How a nanobody meets an acidic spot on a basic helical surface

One aspartate stands out on this target because most of the charged side chains around it are arginines and lysines. The target is an aldolase from Aurantimonadaceae, and the chain shown may be only one domain of it. The binder is a nanobody, which reaches the site with its three variable loops, CDR1 to CDR3. Every structure and every binding effect described here is computed; none has been measured.

Target sequence: MSLRDRGDDFEARFAHDADLRFRVESRATKLLGLWAAGRLGRSGDPAETYAADLVRHDLGAAGSDDVVDKVTADLAGQASREEVVRQLGAARLEAERQIRAQ

Starting binder sequence: QVQLVESGGGSVQPGESLRLSCQASGRMSNFYSLAWYRQAPGKQRELVARIVGNIGPDYGDSAWGRFTISRDNTRNTVYLQMTSLNVEDTAVYYCNGRRFTSLPFLDTVDYWGRGTQVTVSS

Structure prediction before any mutation:
Amino acid sequence: MSLRDRGDDFEARFAHDADLRFRVESRATKLLGLWAAGRLGRSGDPAETYAADLVRHDLGAAGSDDVVDKVTADLAGQASREEVVRQLGAARLEAERQIRAQ
Amino acid sequence: QVQLVESGGGSVQPGESLRLSCQASGRMSNFYSLAWYRQAPGKQRELVARIVGNIGPDYGDSAWGRFTISRDNTRNTVYLQMTSLNVEDTAVYYCNGRRFTSLPFLDTVDYWGRGTQVTVSS
Repeated sequence: MSLRDRGDDFEARFAHDADLRFRVESRATKLLGLWAAGRLGRSGDPAETYAADLVRHDLGAAGSDDVVDKVTADLAGQASREEVVRQLGAARLEAERQIRAQ
Repeated sequence: QVQLVESGGGSVQPGESLRLSCQASGRMSNFYSLAWYRQAPGKQRELVARIVGNIGPDYGDSAWGRFTISRDNTRNTVYLQMTSLNVEDTAVYYCNGRRFTSLPFLDTVDYWGRGTQVTVSS
């Protein structure tokens, strides 16, 4: 069995649908922000505010650094850049799951 | 409130070029997706071209290789440059913008222009 036979329809739709990818990335950024806020000891409205600001920063990012760099800087040694990258990967998987369940 | 207004439509002969413009009354940068659609008489509305975020454009099958979408946020305008037009390109062309209405829930809303007529005939 070729690798192409496993999930060709799904991979083609995801690769082909830029709006779906953008919505997944935006939700992943929010989820990453909530994780980072938790590491900073924030919950409730302060955590939601941090996550919303992170999404807003990412949406307005002409000339800006990527979201990993911002989160790593905000965490200031509480997580390595490598850990932030891993958390973004996990956030992407969860964002895909949440958007498919819509 | 944001409105999208198309212009640049008109009548041309096959093989000619035409540039459509769509101007927003608010900030064009608030849209994460900007697109051109078209609808010929008796047909369903179809995607012509789309920009999503800062990623390169997507084109519908009928537009591929002939049409180019671009945006100019300083002029609050998105363009559709059409070349090598043929009679099958005759349609009303619509501008579409999509934005987030709620960052906590990431809900979206579409805005549509009223359309501009493009007619290709010999």

The aspartate is the target's Asp19, on a helix. Nearby helical residues include Phe22, Ser26 and Leu59, which offer a place to bury side chains, and Arg23, Arg27, Lys30 and Arg56, which supply positive charge. In the starting model, the binder's Tyr32 (CDR1) hydrogen-bonds to Asp19 and packs against Asp19 and Phe22, while its Arg98 (CDR3) forms a salt bridge with the same aspartate. Val52 (CDR2) lies against Ala18, Asp19 and Phe22. From CDR3, Phe100 fills the space by Phe22, Ser26 and Leu59, Leu103 rests on Arg56, Leu106 covers Ser26 and Arg27, and the backbone of Pro104 hydrogen-bonds to Lys30.

The first mutant carries one CDR3 swap, Thr101Glu. It is a better predicted binder than the start, so the swap is kept. Neither the threonine nor the glutamate holds a steady contact with the target, so the contacts do not explain the gain. A general attraction between the new negative charge and the basic surface is possible, but only a guess.

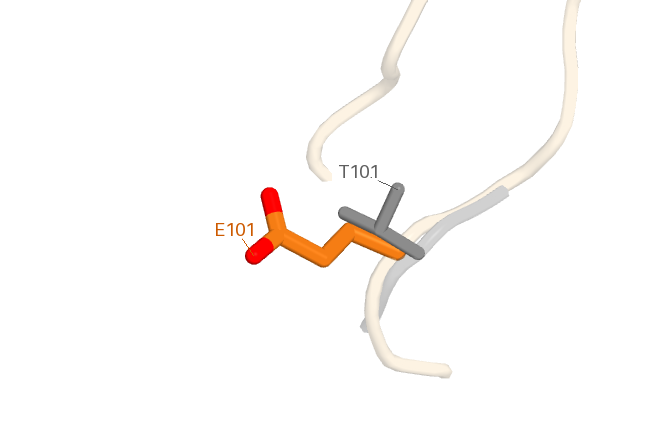
Close-up of Thr101Glu, with the old side chain in gray and the new one in orange; no target residue (these would be blue) is close enough to be drawn. Here and below, any dashes link polar atoms that lie close in one sampled model; only those that persist from model to model count as bonds in the text.

The second mutant combines Arg98Tyr, Phe100Leu and Leu103Val, all in CDR3. It is predicted to bind far worse than the best design so far, and all three swaps are dropped. Arg98 had paired with Asp19, though it also sat near the like-charged Arg23; Phe100 and Leu103 had supplied packing. The model finds no reliable placement for the mutant. Losing the charge pair and trimming two greasy side chains may both matter, but the trio cannot say which swap does the harm.

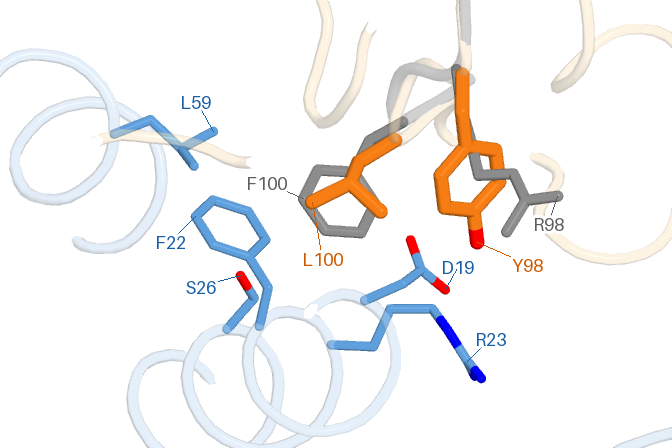
Close-up of Arg98Tyr and Phe100Leu, laid onto the earlier design's pose, near the target's Asp19, Phe22, Arg23, Ser26 and Leu59.

The third mutant tests Leu103Trp alone. This swap is expected to reduce affinity greatly and is not kept. Leucine had packed on the target's Arg56; with tryptophan, no dependable pose emerges. The likely reason is size: the much larger ring system may not fit where leucine did.

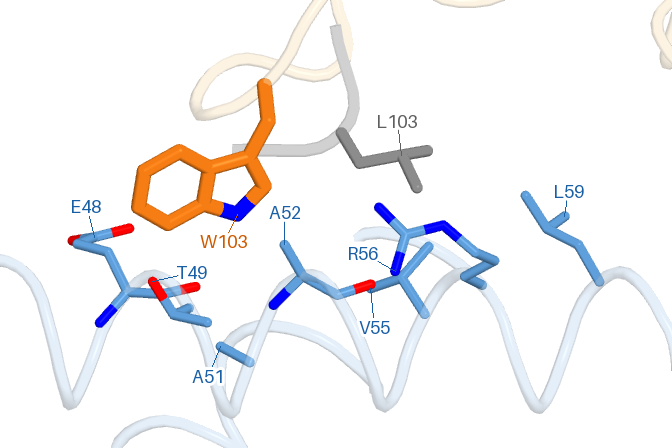
Close-up of Leu103Trp, laid onto the earlier design's pose, near target residues including Ala52, Val55, Arg56 and Leu59.

The fourth mutant joins Tyr32Leu in CDR1 to Arg98His and Thr108Tyr in CDR3. It is a far poorer predicted binder, and the best design so far stands. Before the change, Tyr32 and Arg98 both engaged Asp19, and Thr108 packed on Arg23. Afterwards the binding mode is uncertain. Leucine cannot replace tyrosine's hydrogen bond, which may contribute, but the three effects are not separated here.

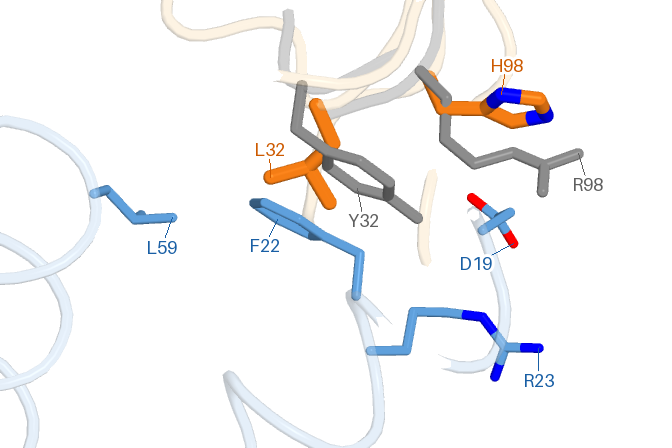
Close-up of Tyr32Leu and Arg98His, laid onto the earlier design's pose, near the target's Asp19, Phe22, Arg23 and Leu59.

The fifth mutant has a single swap, Thr108His. It too is predicted to bind far worse, and Thr108 stays. The small threonine had sat against the target's Arg23; the histidine version gives no trustworthy pose. Perhaps the bulkier ring is hard to accommodate beside that arginine.

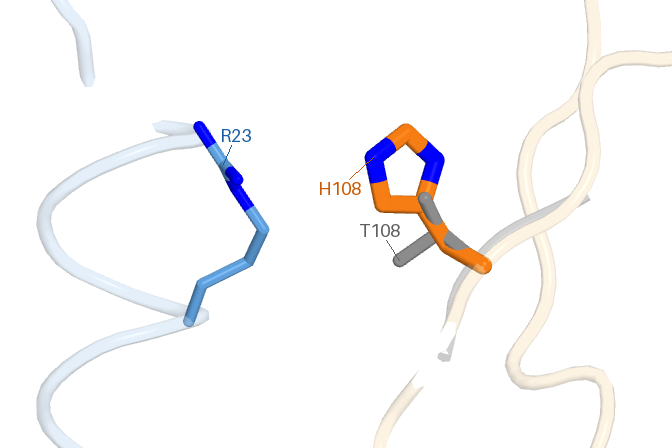
Close-up of Thr108His beside the target's Arg23.

The sixth mutant brings together Tyr32Asp, Arg98Lys and Phe100His. The combination is expected to reduce affinity severely, and none of it is carried forward. Lysine keeps the positive charge of Arg98, but Tyr32Asp places an acid where tyrosine had met the acidic Asp19. Repulsion there is a plausible cause, although Phe100His also removes a greasy ring, and the model no longer settles on an interface.

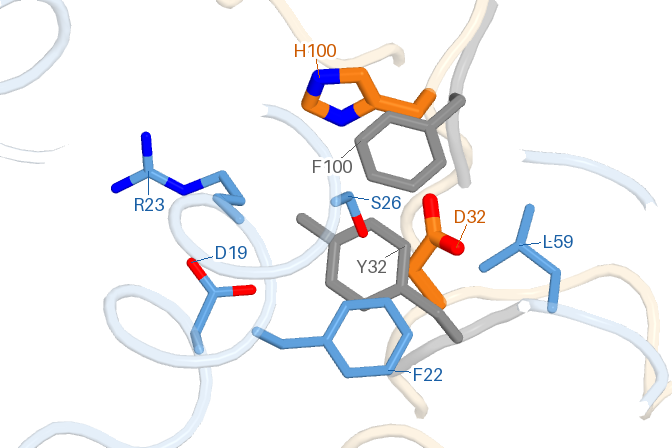
Close-up of Tyr32Asp and Phe100His, laid onto the earlier design's pose, near target residues including Asp19, Phe22, Ser26 and Leu59.

The seventh mutant isolates Tyr32Leu. On its own, this swap makes a far poorer predicted binder, so Tyr32 remains. The tyrosine had combined a hydrogen bond to Asp19 with packing on Asp19 and Phe22. Leucine could still offer a greasy surface but not the hydrogen bond, which probably counts against it; its actual pose is unresolved.

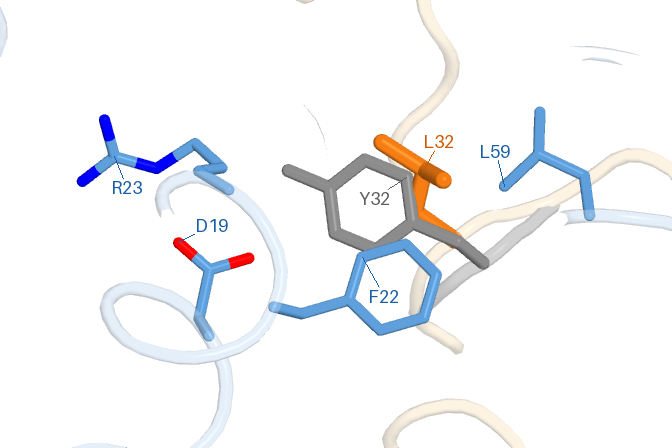
Close-up of Tyr32Leu, laid onto the earlier design's pose, near the target's Asp19, Phe22, Arg23 and Leu59.

The eighth mutant moves to CDR2 with Val52Tyr. It is predicted to bind much worse than the best design so far, which keeps its valine. Val52 had nestled against Ala18, Asp19 and Phe22, and the tyrosine mutant has no well-defined pose. A compact side chain may simply suit this spot better than a large ring.

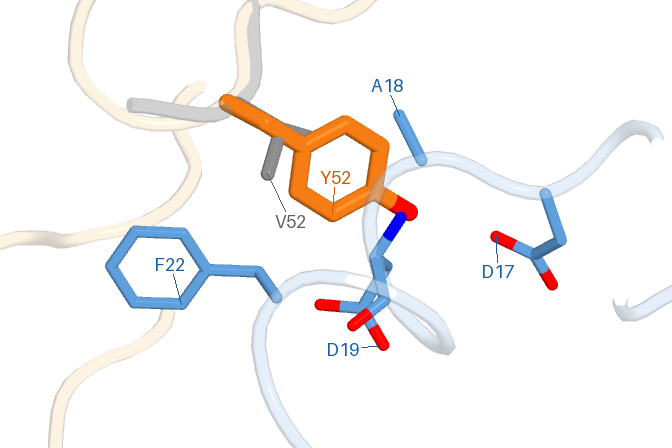
Close-up of Val52Tyr, laid onto the earlier design's pose, near the target's Asp17, Ala18, Asp19 and Phe22.

The ninth mutant makes the CDR1 swap Ser33Leu. It is a better predicted binder, and Leu33 joins Glu101 in the best design so far. Serine had only grazed Asp19, whereas leucine packs against it. The larger side chain probably helps by covering more of the target's surface.

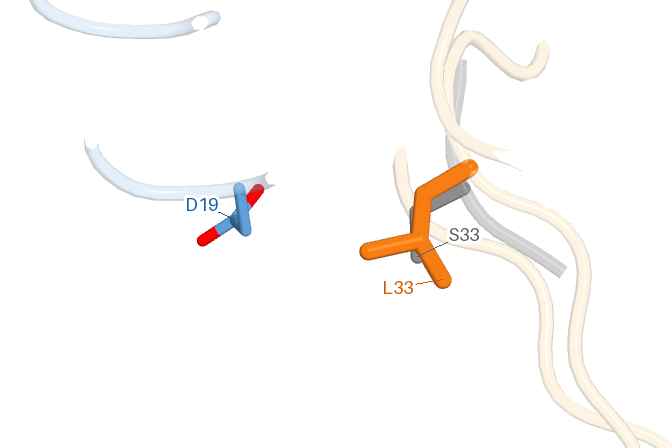
Close-up of Ser33Leu at the target's Asp19.

The tenth mutant combines Tyr32Asp, Leu103Val and Phe105Glu. It is predicted to bind far worse, and all three swaps are set aside. Tyr32 had engaged Asp19 and Phe22, Leu103 had covered Arg56, and Phe105 had used its backbone to hydrogen-bond to Arg27. With no firm pose for the mutant, the contacts cannot apportion blame, though an acid facing Asp19 is again a likely problem.

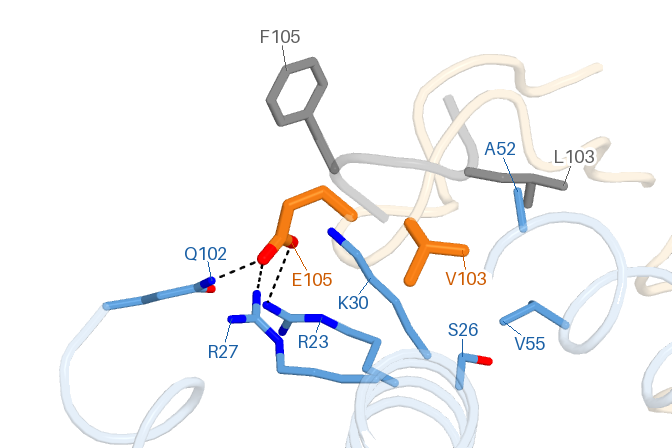
Close-up of Leu103Val and Phe105Glu, near target residues including Arg23, Ser26, Arg27, Lys30 and Val55.

The eleventh mutant changes three CDR2 residues: Arg50Asn, Gly53Val and Asn54Gln. Its predicted affinity is essentially unchanged, so the swaps are not adopted. Val53 now packs on Phe22, the Gln54 side chain hydrogen-bonds to the backbone of Asp58, and Ile55 gains packing on Ala18. Against that, residue 50 loses its slight touch on Asp17 and Ala18, and Thr108 lets go of Arg23. Gains and losses may cancel; the added contacts alone clearly do not guarantee a better prediction.

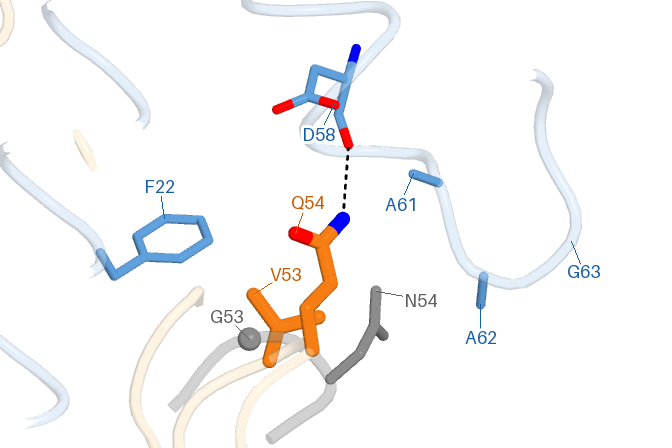
Close-up of Gly53Val and Asn54Gln, near target residues including Phe22, Asp58 and Ala62.

The twelfth mutant carries Phe100Tyr. This swap is expected to enhance affinity and is kept alongside Glu101 and Leu33. Phe100 had packed on Phe22, Ser26 and Leu59; Tyr100 stays against Ser26 and Leu59 and adds a hydrogen bond to Ser26. That polar contact probably outweighs what is lost: the packing on Phe22, the Phe105 backbone bond to Arg27 and Thr108's contact with Arg23.

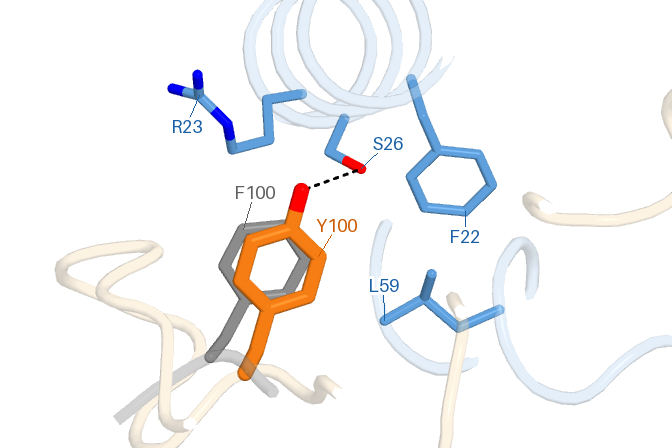
Close-up of Phe100Tyr, near the target's Phe22, Arg23, Ser26 and Leu59.

The thirteenth mutant tests Asp110Glu, near the end of CDR3. It is a far poorer predicted binder, and Asp110 is retained. Neither acid steadily touches the target. Tyr32 gains packing on Arg23 while Leu106 loses its hold on Ser26, but these modest shifts do not account for so large a drop.

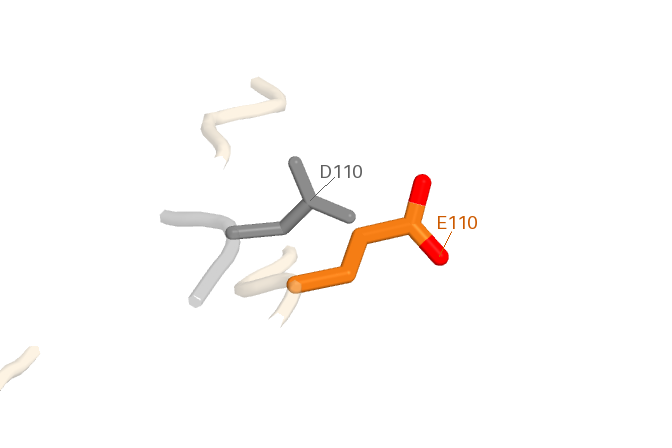
Close-up of Asp110Glu; no target residue is close enough to be drawn.

The fourteenth mutant returns to CDR1 with Tyr32Trp. It is predicted to bind far worse, and the tyrosine stays. Tryptophan is also aromatic, so a ring alone is evidently not enough in the model. Its greater bulk and missing hydroxyl may both disturb the match to Asp19 and Phe22, but no clear pose is available to show how.

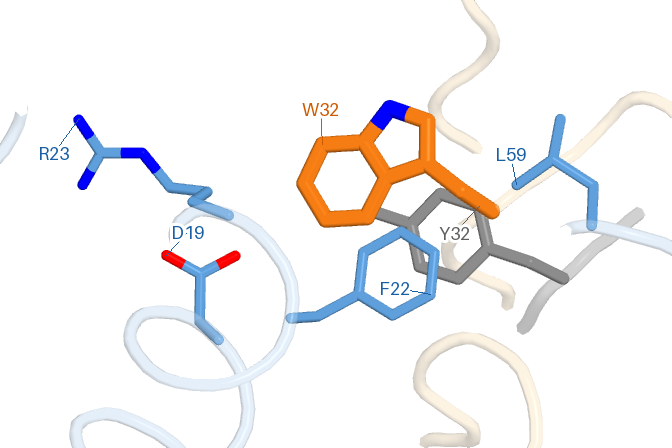
Close-up of Tyr32Trp, near the target's Asp19, Phe22, Arg23 and Leu59.

The fifteenth mutant combines Leu33Tyr, Leu103Phe and Phe105Tyr. It is a poorer predicted binder, though the drop is smaller than many others, and the best design so far is unchanged. Tyr33 still packs on Asp19, Phe103 spreads over Ala52, Val55, Arg56 and Leu59, and Tyr105 only lightly touches Arg27 and Lys30. Contact is broader, yet the prediction falls; the contacts do not reveal why, or which swap is responsible.

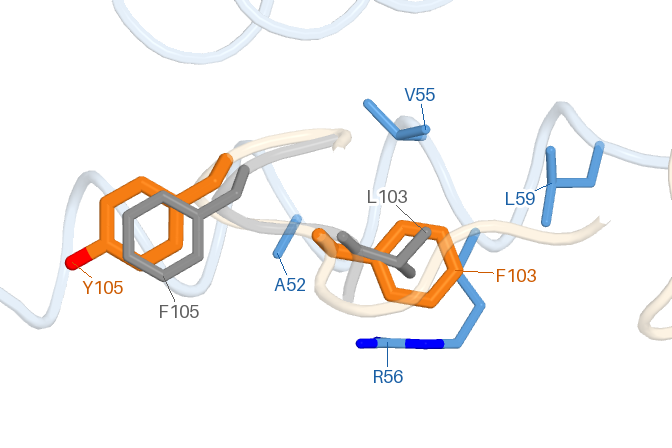
Close-up of Leu103Phe and Phe105Tyr, near the target's Ala52, Val55, Arg56 and Leu59.

The sixteenth mutant makes the CDR3 swap Leu106Glu. It is expected to reduce affinity strongly, and Leu106 is kept. Leucine had packed on Ser26, Arg27 and Lys30. Glutamate does gain a salt bridge with Lys30, but the whole pose shifts: Leu103 moves from Arg56 to Ala52, Phe105 packs on Val55, and the Pro104 backbone loses its bond to Lys30. One new charge pair probably does not repay the lost greasy packing.

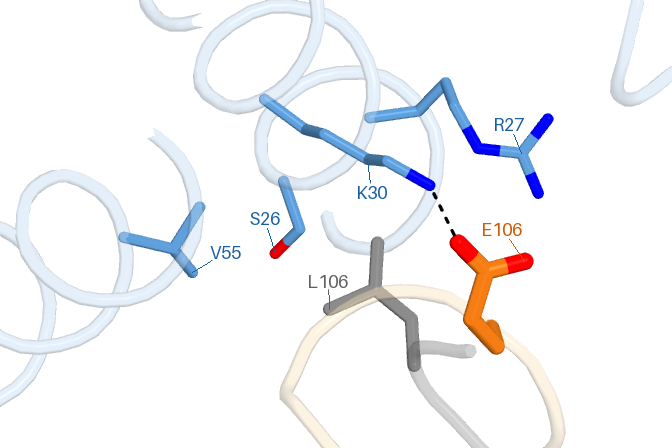
Close-up of Leu106Glu, near the target's Ser26, Arg27, Lys30 and Val55.

The seventeenth mutant combines Asn30Asp in CDR1, Ile55Met in CDR2 and Phe105Thr in CDR3. It is a better predicted binder, and all three swaps are kept. Residue 30 has no steady contact before or after, and Thr105, like the phenylalanine it replaces, makes only light contact. The visible change is Met55, which packs on Ala18, Arg21 and Phe22 where isoleucine had no steady contact. Its long, flexible side chain may explain some of the gain, but the swaps were not tested separately.

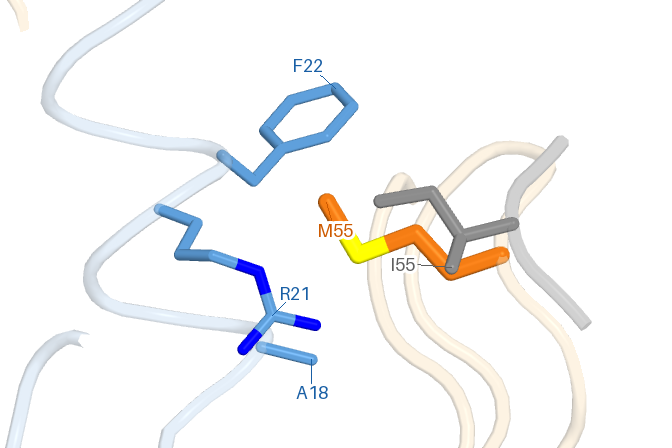
Close-up of Ile55Met, near the target's Ala18, Arg21 and Phe22.

This last mutant is the best design overall, predicted to bind far better than the start. It carries Asn30Asp, Ser33Leu, Ile55Met, Phe100Tyr, Thr101Glu and Phe105Thr.

Final binder sequence: QVQLVESGGGSVQPGESLRLSCQASGRMSDFYLLAWYRQAPGKQRELVARIVGNMGPDYGDSAWGRFTISRDNTRNTVYLQMTSLNVEDTAVYYCNGRRYESLPTLDTVDYWGRGTQVTVSS

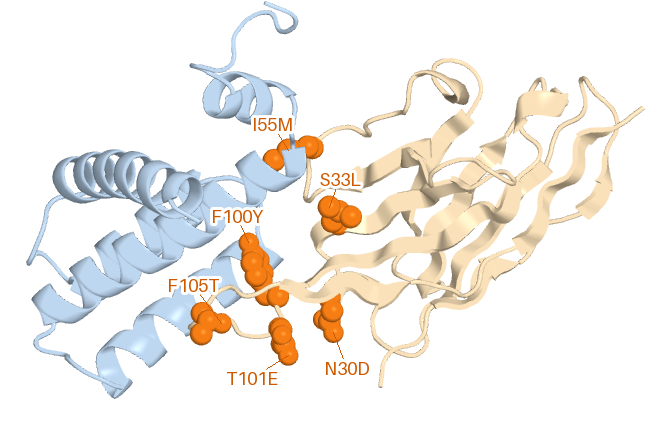
The whole final complex, with the target in pale blue, the binder in pale orange and the side chains that differ from the start as orange spheres.

What does this target want from a binder? The predictions favor building around Asp19. Position 32 calls for tyrosine: leucine and tryptophan each fail alone, and aspartate appears only in failing combinations. Arg98 supplies the salt bridge to Asp19 and is best kept, although its replacements were never tested alone. Leucine at 33 adds useful cover.

Beside Asp19, the predictions favor a compact valine at 52 and, more tentatively, methionine at 55. Deeper in the site, tyrosine at 100 joins packing to a hydrogen bond with Ser26. Leucine suits both 103, where tryptophan fails alone, and 106, where glutamate does; Pro104 adds a backbone bond to Lys30. Position 105 seems more tolerant, since threonine is accepted there, but only as part of a trio.

The main things to avoid are an acid facing Asp19, large rings at 52 or 108, and trading greasy packing for a lone charge at 106. Negative charge is not always unwelcome, as Glu101 shows, but its benefit depends on position. Residues without target contact also deserve care: Asp110Glu looks conservative, yet its predicted cost is large and unexplained.